Reshaping a minibinder against a head-tail adaptor protein

An arginine stands out on one strand of this head-tail adaptor protein, a positive charge beside a largely hydrophobic patch of helix and sheet. That surface is the site for a 76-residue minibinder.

The target sequence: MSDTAPRNPTGAPQMLADALLRSVGGTSAQLRVSATTTDGNMSELGLVANQLAEVVLSPAAMRKLRPRYQEGGASQWELLLSATSVEQQVAALELGDALALFAMTLTVMVAGQEYLIESVASNEAFGQVYLYRLLLRETGQKGV

The starting binder: DDFFLSEDGVFLIDVLLKILKEVLSSGIKSAEDMLEIAKKYEKNSDFSPKQKELFKRLVKIMYEVFEKYFEKKKNQ

Predicted complex (target, then binder):
């Protein structure tokens, strides 16, 4: 009886966050995730460099930040991601957590535009993450 | 289309996230309780007429989700 929080059903925070993402126009994002081999000999043949996985996350919502505190700086973007979608991919790739997934991410594709991850934040309720928020910066490169 | 790229989208998403956080932390028992929280934020936010219209639409969608969630839990 150490928790004074009200009773909450499993998955409710994630369900509500997903509804919010869908209600604001819902999109998807693709992470280009680097895969590494355990054998250095294979990397010498270039096989490690060609092992990229594309991870699709949905629902997602993208917005451009108008910096009130960063006037003169480059425009920044915020990508809001379904925590349910992220956790599904973390499990599929057998990773320890979402931060491992984002650390392995080389670039993020949204609506044909490529971005770099500058930071990761999460929103939590009752010890569960219900939303991930990625601060992104444009690479100047368009995805093909 | 580009709602999220506008200043209206940035502001409204921030308000909606605050509402979501308060709903999850307060232990509300009905979709009507969520509406009271949203009404509080609408009253305390300086919304333009366009922002009010978009906010009401988004809150209505969230209400429908909460209503289904609480209706399912009550019927069990």
């Amino acid at each position: 009886m150490s928790d004074t929080a009200p009773r909450n059903p499993t998955g409710a925070p994630q369900m509500l966050a997903d509804a919010l993402l869908r209600s604001v126009g819902g999109t998807s994002a693709q992470l280009r995730v680097s895969a590494t081999t355990t054998d250095g000999n294979m990397s010498e043949l270039g096989l490690v460099a060609n092992q990229l996985a594309e991870v699709v996350l949905s629902p997602a919502a993208m917005r451009k930040l108008r910096p009130r505190y960063q006037e003169g700086g480059a425009s920044q973007w915020e990508l809001l991601l379904s925590a349910t979608s992220v956790e599904q991919q973390v499990a599929a790739l057998e990773l320890g957590d979402a931060l491992a997934l984002f650390a392995m991410t080389l670039t993020v594709m949204v609506a044909g535009q490529e971005y770099l991850i500058e930071s990761v934040a999460s929103n939590e309720a009752f010890g569960q993450v219900y939303l991930y928020r990625l601060l992104l910066r444009e690479t100047g490169q368009k995805g093909v | 289309d580009d709602f999220f790229l506008s200043e209206d989208g940035v502001f409204l998403i921030d308000v909606l996230l605050k509402i979501l956080k308060e709903v999850l932390s307060s232990g509300i028992k009905s979709a009507e309780d969520m509406l009271e929280i949203a009404k509080k934020y609408e009253k305390n936010s300086d919304f333009s007429p366009k922002q009010k219209e978009l906010f009401k639409r988004l809150v209505k969608i969230m209400y429908e989700v909460f209503e289904k969630y609480f209706e399912k839990k009550k019927n069990q």

Every structure and binding effect described here is a computed prediction, with no measurement behind it. Each variant is compared with the baseline, the best design up to that point, and swaps always refer to binder residues.

Problem: What does Met62 to Lys, in helix 3, do to target engagement?

Solution: Engagement is predicted to weaken. The methionine only grazes target Leu20, yet with lysine the complex cannot be modelled reliably. A charge is probably unwelcome beside this hydrophobic surface.

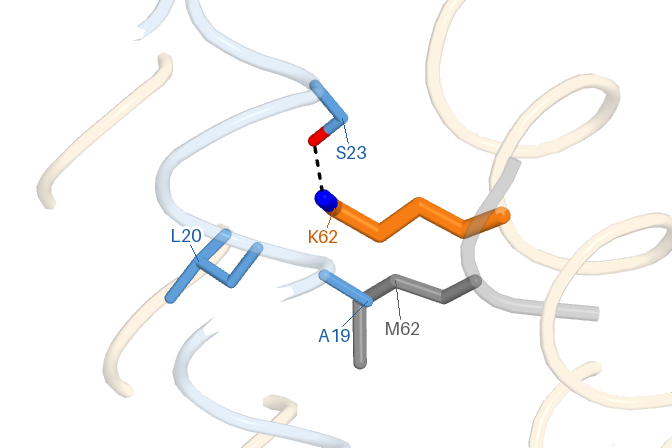
Met62 to Lys, with the old side chain gray, the new one orange, and target Ala19, Leu20 and Ser23 blue. Each close-up shows one of several predicted models, with close polar atoms joined by dashes; the text goes by what most predictions agree on, which may be fewer bonds.

Problem: Up, down or flat: where does Lys21 to Phe, in helix 1, send binding?

Solution: Flat, by prediction. Both side chains just brush target Tyr130, so the ring finds no real purchase. The binder shifts, and its Phe4 leaves target Met62. Lysine stays.

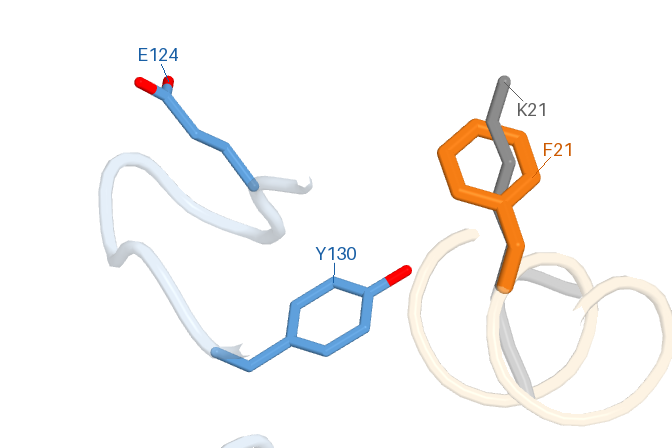
Lys21 to Phe near target Glu124 and Tyr130.

Problem: Does Lys21 to Arg improve or worsen binding?

Solution: Neither, as modelled. Arginine also skims target Tyr130, with a shift that again costs the Phe4 contact. This position seems too peripheral for its chemistry to matter much.

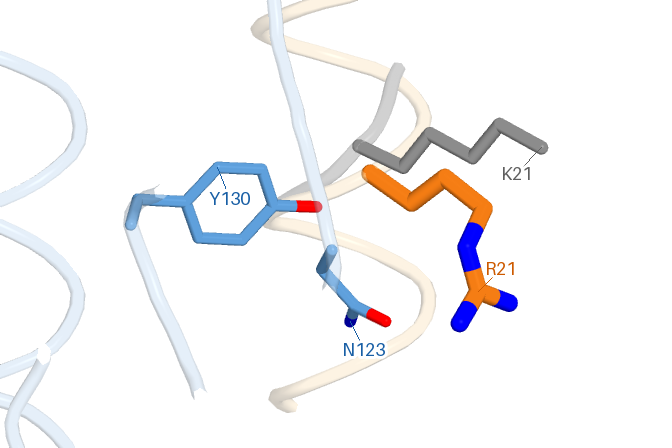
Lys21 to Arg near target Asn123 and Tyr130.

Problem: Suppose helix 1 takes Asp14 to Trp, Lys21 to Phe and Ser25 to Tyr. What happens?

Solution: Predicted binding weakens, and no dependable placement emerges. Tryptophan cannot replace the salt bridge from Asp14 to target Arg63. Phe21 was neutral alone and Ser25 had no lasting contact, so the bridge is a suspect, though a new tyrosine could also interfere.

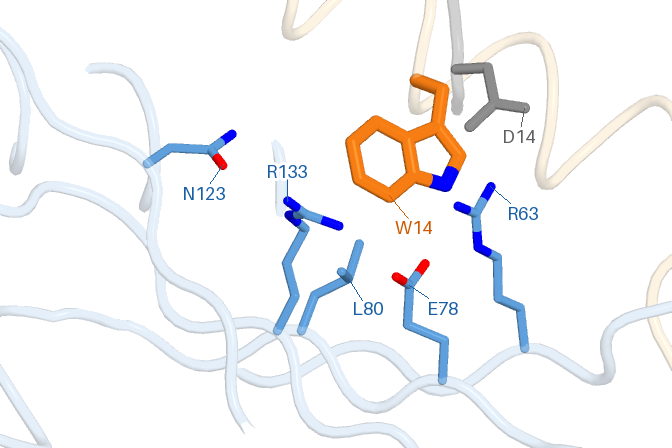
Asp14 to Trp near target Arg63, Glu78 and Leu80, with the variant laid onto the earlier pose.

Problem: What follows from Glu7 to Met, Asp14 to Thr and Lys21 to Arg, all in helix 1?

Solution: Weaker engagement is predicted, again with uncertain placement. Glu7 only grazed target Arg66, and Arg21 was harmless alone. Losing the charge that pairs with target Arg63 is a plausible cause, but this variant does not isolate it.

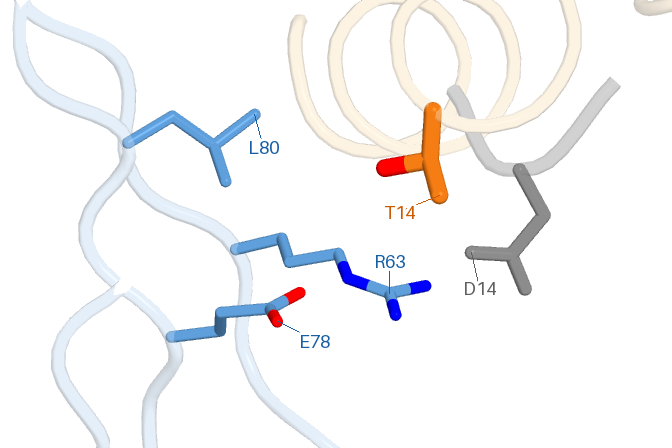
Asp14 to Thr near target Arg63, Glu78 and Leu80.

Problem: Does Tyr69 to His, in helix 3, move binding up, down or nowhere?

Solution: Nowhere much, in the model. Tyrosine rests on target Pro9 and Ala12, while the smaller ring settles on target Met15, perhaps an even trade. Binder Phe4 also loses target Met62. The baseline stands.

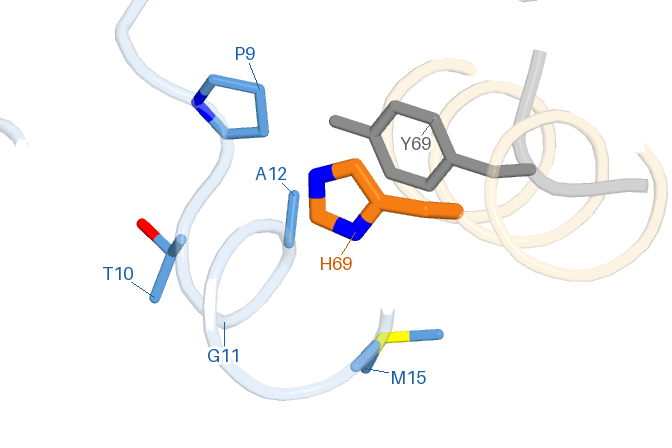
Tyr69 to His near target Pro9, Ala12 and Met15.

Problem: Does Val65 to Leu, in helix 3, help or hurt?

Solution: It looks neutral computationally. Leucine keeps valine's contacts with target Leu16 and Ala19 and also reaches Met15. There seems to be room for the extra carbon but little reward, so valine stays.

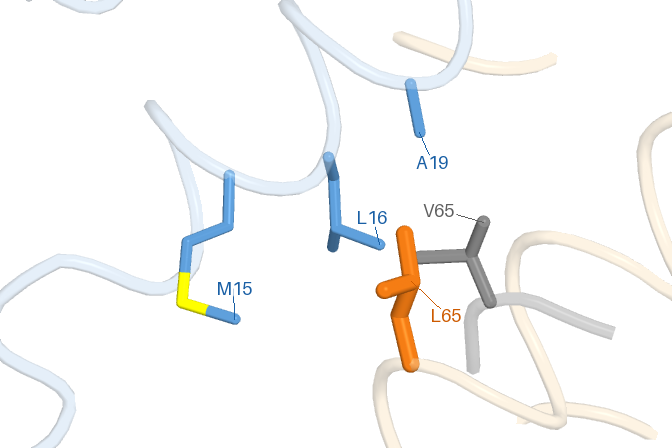
Val65 to Leu against target Met15, Leu16 and Ala19.

Problem: Suppose Val10 to Gln is introduced in helix 1. How does binding respond?

Solution: Predicted binding improves greatly, and this becomes the baseline. Valine hardly reaches target Arg63 and Lys64. Glutamine lies against both and hydrogen bonds to the backbone of target Met62 and Lys64. Its amide likely anchors the helix by satisfying exposed polar groups on the strand.

The binder also shifts. Its Leu17 gains target Leu80 and its Phe70 gains target Ala12 and Pro13, while Phe4 gives up target Met62.

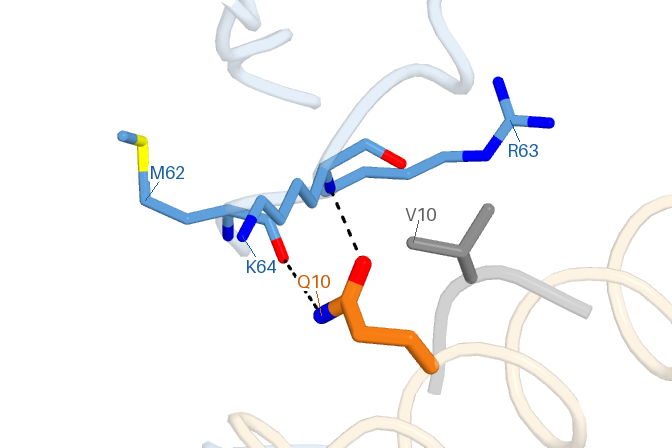
Val10 to Gln beside target Met62, Arg63 and Lys64.

Problem: What is the consequence of Leu24 to Ile, in helix 1?

Solution: Much weaker predicted engagement. Leucine nestles among target Pro13, Leu16, Ala125 and Tyr130, but isoleucine keeps only Pro13 and Tyr130. Binder Phe70 also loses target Ala12 and Pro13. The two isomers are similarly greasy, so branching closer to the backbone probably spoils the fit.

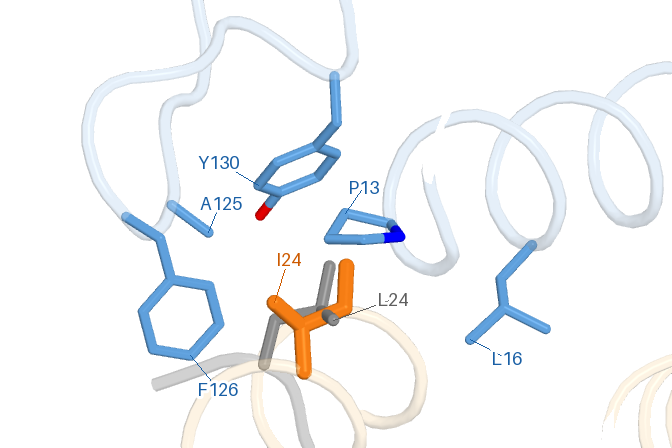
Leu24 to Ile among target Pro13, Leu16, Ala125 and Tyr130.

Problem: Up, down or flat for Leu17 to Trp, in helix 1?

Solution: Sharply down, by prediction. Leucine contacts target Leu20, Arg63 and Leu80, whereas tryptophan meets target Ala17, Leu20 and Tyr130. The binder moves, and although its Phe66 gains target Ala12, Gln10 loses its backbone hydrogen bonds and Ile13 loses target Val24. The bulky ring seems to lever the helix off its anchor.

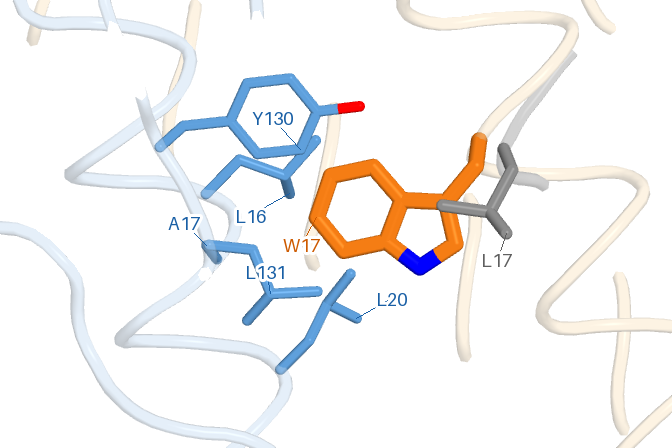
Leu17 to Trp near target Ala17, Leu20 and Tyr130, with the old binder laid onto the new pose.

Problem: With Gln10 in place, does Tyr69 to His improve or worsen binding?

Solution: Neither, the model suggests. Tyrosine now covers target Ala12 and Met15, and histidine holds only Met15. The lost contact appears to matter little, and tyrosine stays.

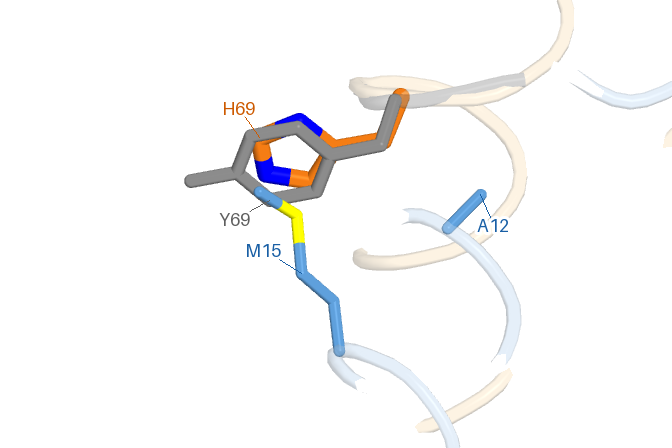
Tyr69 to His beside target Ala12 and Met15, with the old binder laid onto the new pose.

Problem: Suppose Phe11 to Arg is made in helix 1. What becomes of binding?

Solution: Little change is expected. Neither side chain makes lasting contact with the target, which probably explains why so drastic a change of chemistry passes unnoticed. The swap is not kept.

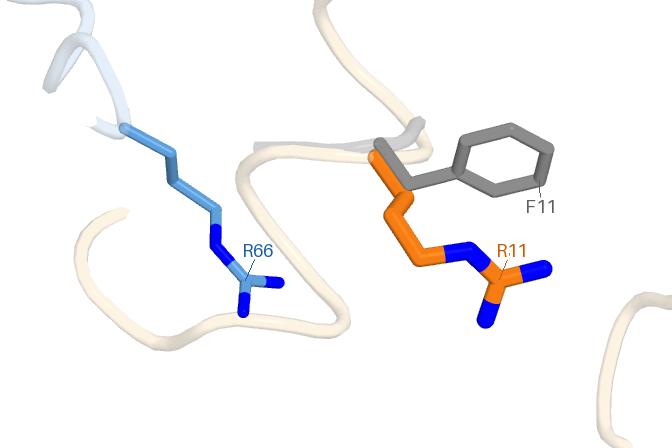
Phe11 to Arg near target Arg66.

Problem: How does Phe4 to Val, in the binder's opening loop, affect engagement?

Solution: Predicted engagement falls steeply. Phenylalanine sits on target Val24, while valine moves to target Met62 and Arg63 as the binder shifts. Binder Leu5 gains target Arg63, but Gln10 loses its bond to target Met62, Leu17 trades target Leu80 for Leu131, and Phe70 leaves target Ala12. The large ring may help hold the whole binder in register.

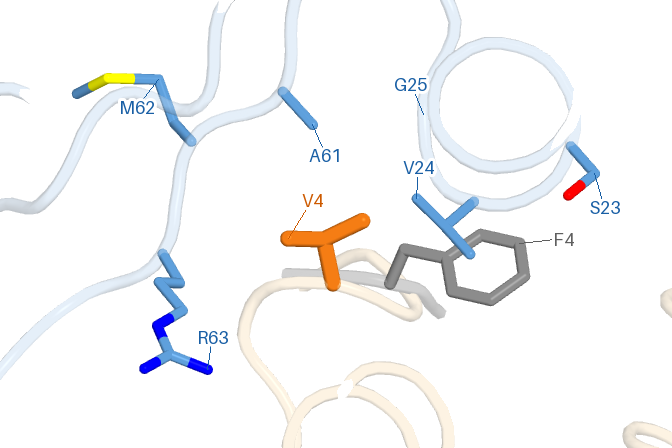
Phe4 to Val near target Val24, Met62 and Arg63.

Problem: Up, down or flat for Phe66 to Glu, Tyr69 to Trp and Phe70 to Ile, all in helix 3?

Solution: Far down, as computed. Glu66 loses a light touch on target Leu16, and Ile70 drops target Ala12, Pro13 and Phe126. Trp69 keeps target Ala12 and trades Met15 for Gly11. The binder shifts, rearranging its opening loop and pulling Leu58 off target Ser23. A charge near the hydrophobic helix may be costly, but the three effects cannot be separated.

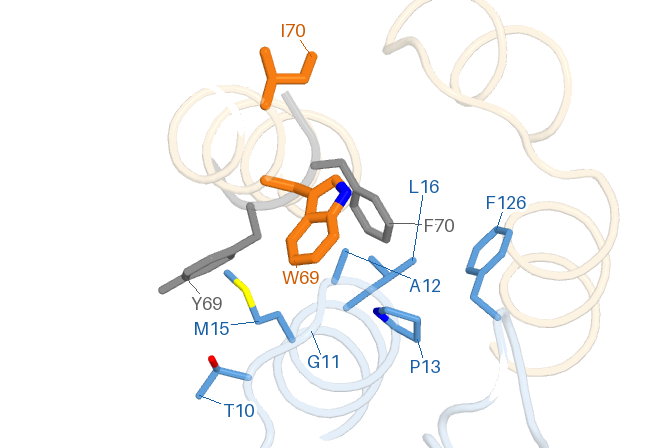
Tyr69 to Trp and Phe70 to Ile near target Gly11, Ala12, Pro13 and Phe126.

Problem: Does Leu17 to Gln improve or worsen binding?

Solution: It worsens predicted binding greatly. The contacts with target Leu20, Arg63 and Leu80 give way to a hydrogen bond with target Asn123, and the binder sits in a different pose. Together with the tryptophan result, this suggests the spot needs both modest size and a nonpolar surface.

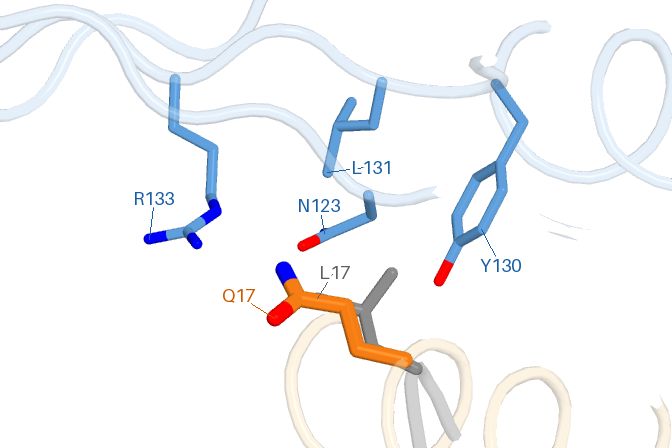
Leu17 to Gln near target Asn123 and Tyr130, with the old binder laid onto the new pose.

Problem: Suppose Ile13 to Leu is introduced in helix 1. What happens to binding?

Solution: It is predicted to improve, giving a new baseline. Leucine keeps the contact with target Val24 and adds target Arg63. Branching farther from the backbone probably lets it reach the arginine's hydrocarbon stem.

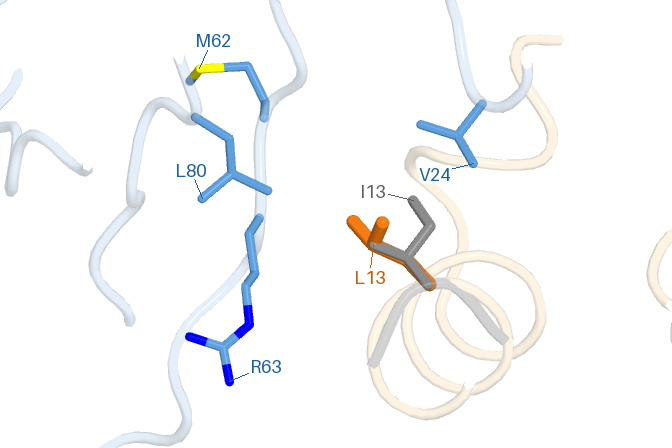
Ile13 to Leu near target Val24 and Arg63.

Problem: What does Val65 to Ala mean for engagement?

Solution: A large predicted loss. Valine presses against target Met15 and Leu16, while alanine only skims target Met15 and Ala19. Binder Met62 also loses target Leu16. Since leucine was tolerated earlier, the position seems to need at least valine's bulk.

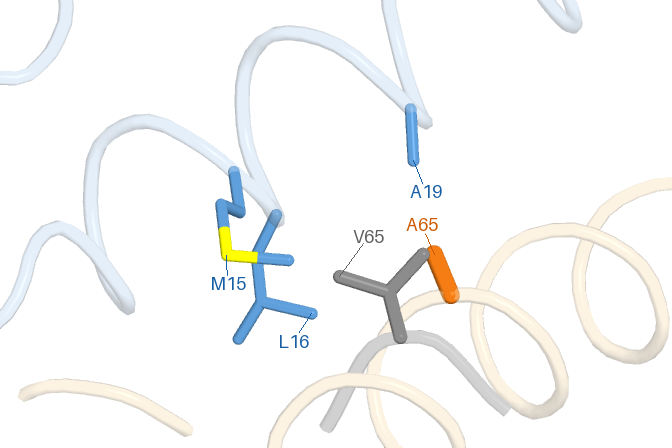
Val65 to Ala opposite target Met15, Leu16 and Ala19.

Problem: Up, down or flat for Leu58 to Val, Tyr69 to Trp and Phe70 to Leu, all in helix 3?

Solution: Up, by prediction, and all three swaps enter the baseline. Val58 still meets target Ser23, and Trp69 still covers target Ala12 and Met15. Leu70 gives up target Ala12, Pro13 and Leu16, while binder Met62 moves from target Leu16 to Leu20. These contacts do not explain the gain, and no single swap can claim it.

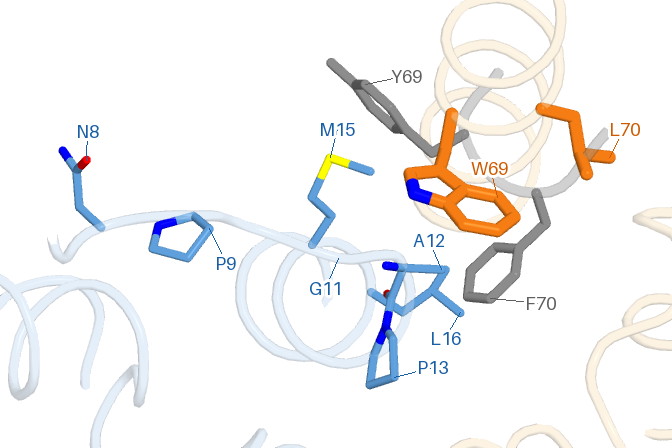
Tyr69 to Trp and Phe70 to Leu near target Ala12, Pro13, Met15 and Leu16.

Problem: Does Trp69 to Phe help or hurt?

Solution: Neither, in the prediction. Phenylalanine retains target Ala12 and Met15 and adds Gly11. This position seems to accept several kinds of ring, and tryptophan stays.

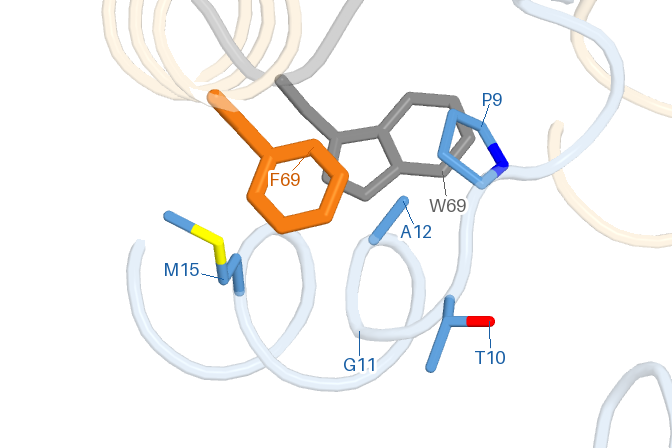
Trp69 to Phe near target Gly11, Ala12 and Met15.

The best design carries Val10 to Gln, Ile13 to Leu, Leu58 to Val, Tyr69 to Trp and Phe70 to Leu. Its interface is modelled confidently, and its predicted binding is far better than the starting binder's.

The final sequence: DDFFLSEDGQFLLDVLLKILKEVLSSGIKSAEDMLEIAKKYEKNSDFSPKQKELFKRVVKIMYEVFEKWLEKKKNQ

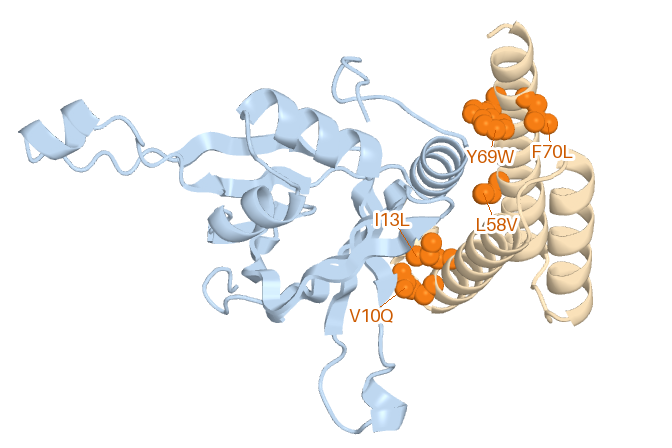
The final complex, with the target pale blue, the binder pale orange and the changed side chains as orange spheres.

The predictions favor a polar anchor beside closely fitted hydrophobic side chains. Around target Arg63, that means binder Gln10 bonding to the strand's backbone, Leu13 against the arginine, and probably Asp14 pairing with its charge. Along the hydrophobic patch, they favor Phe4 on target Val24, Leu17 against target Leu20 and Leu80, Leu24 among target Pro13, Ala125 and Tyr130, and valine or leucine at binder position 65.

Binder positions 11 and 21 look permissive, and 69 accepts various rings. The changes to avoid, as modelled, are smaller side chains at 4 and 65, a bulky or polar one at 17, isoleucine at 24, lysine at 62 and, less certainly, an acid at 66.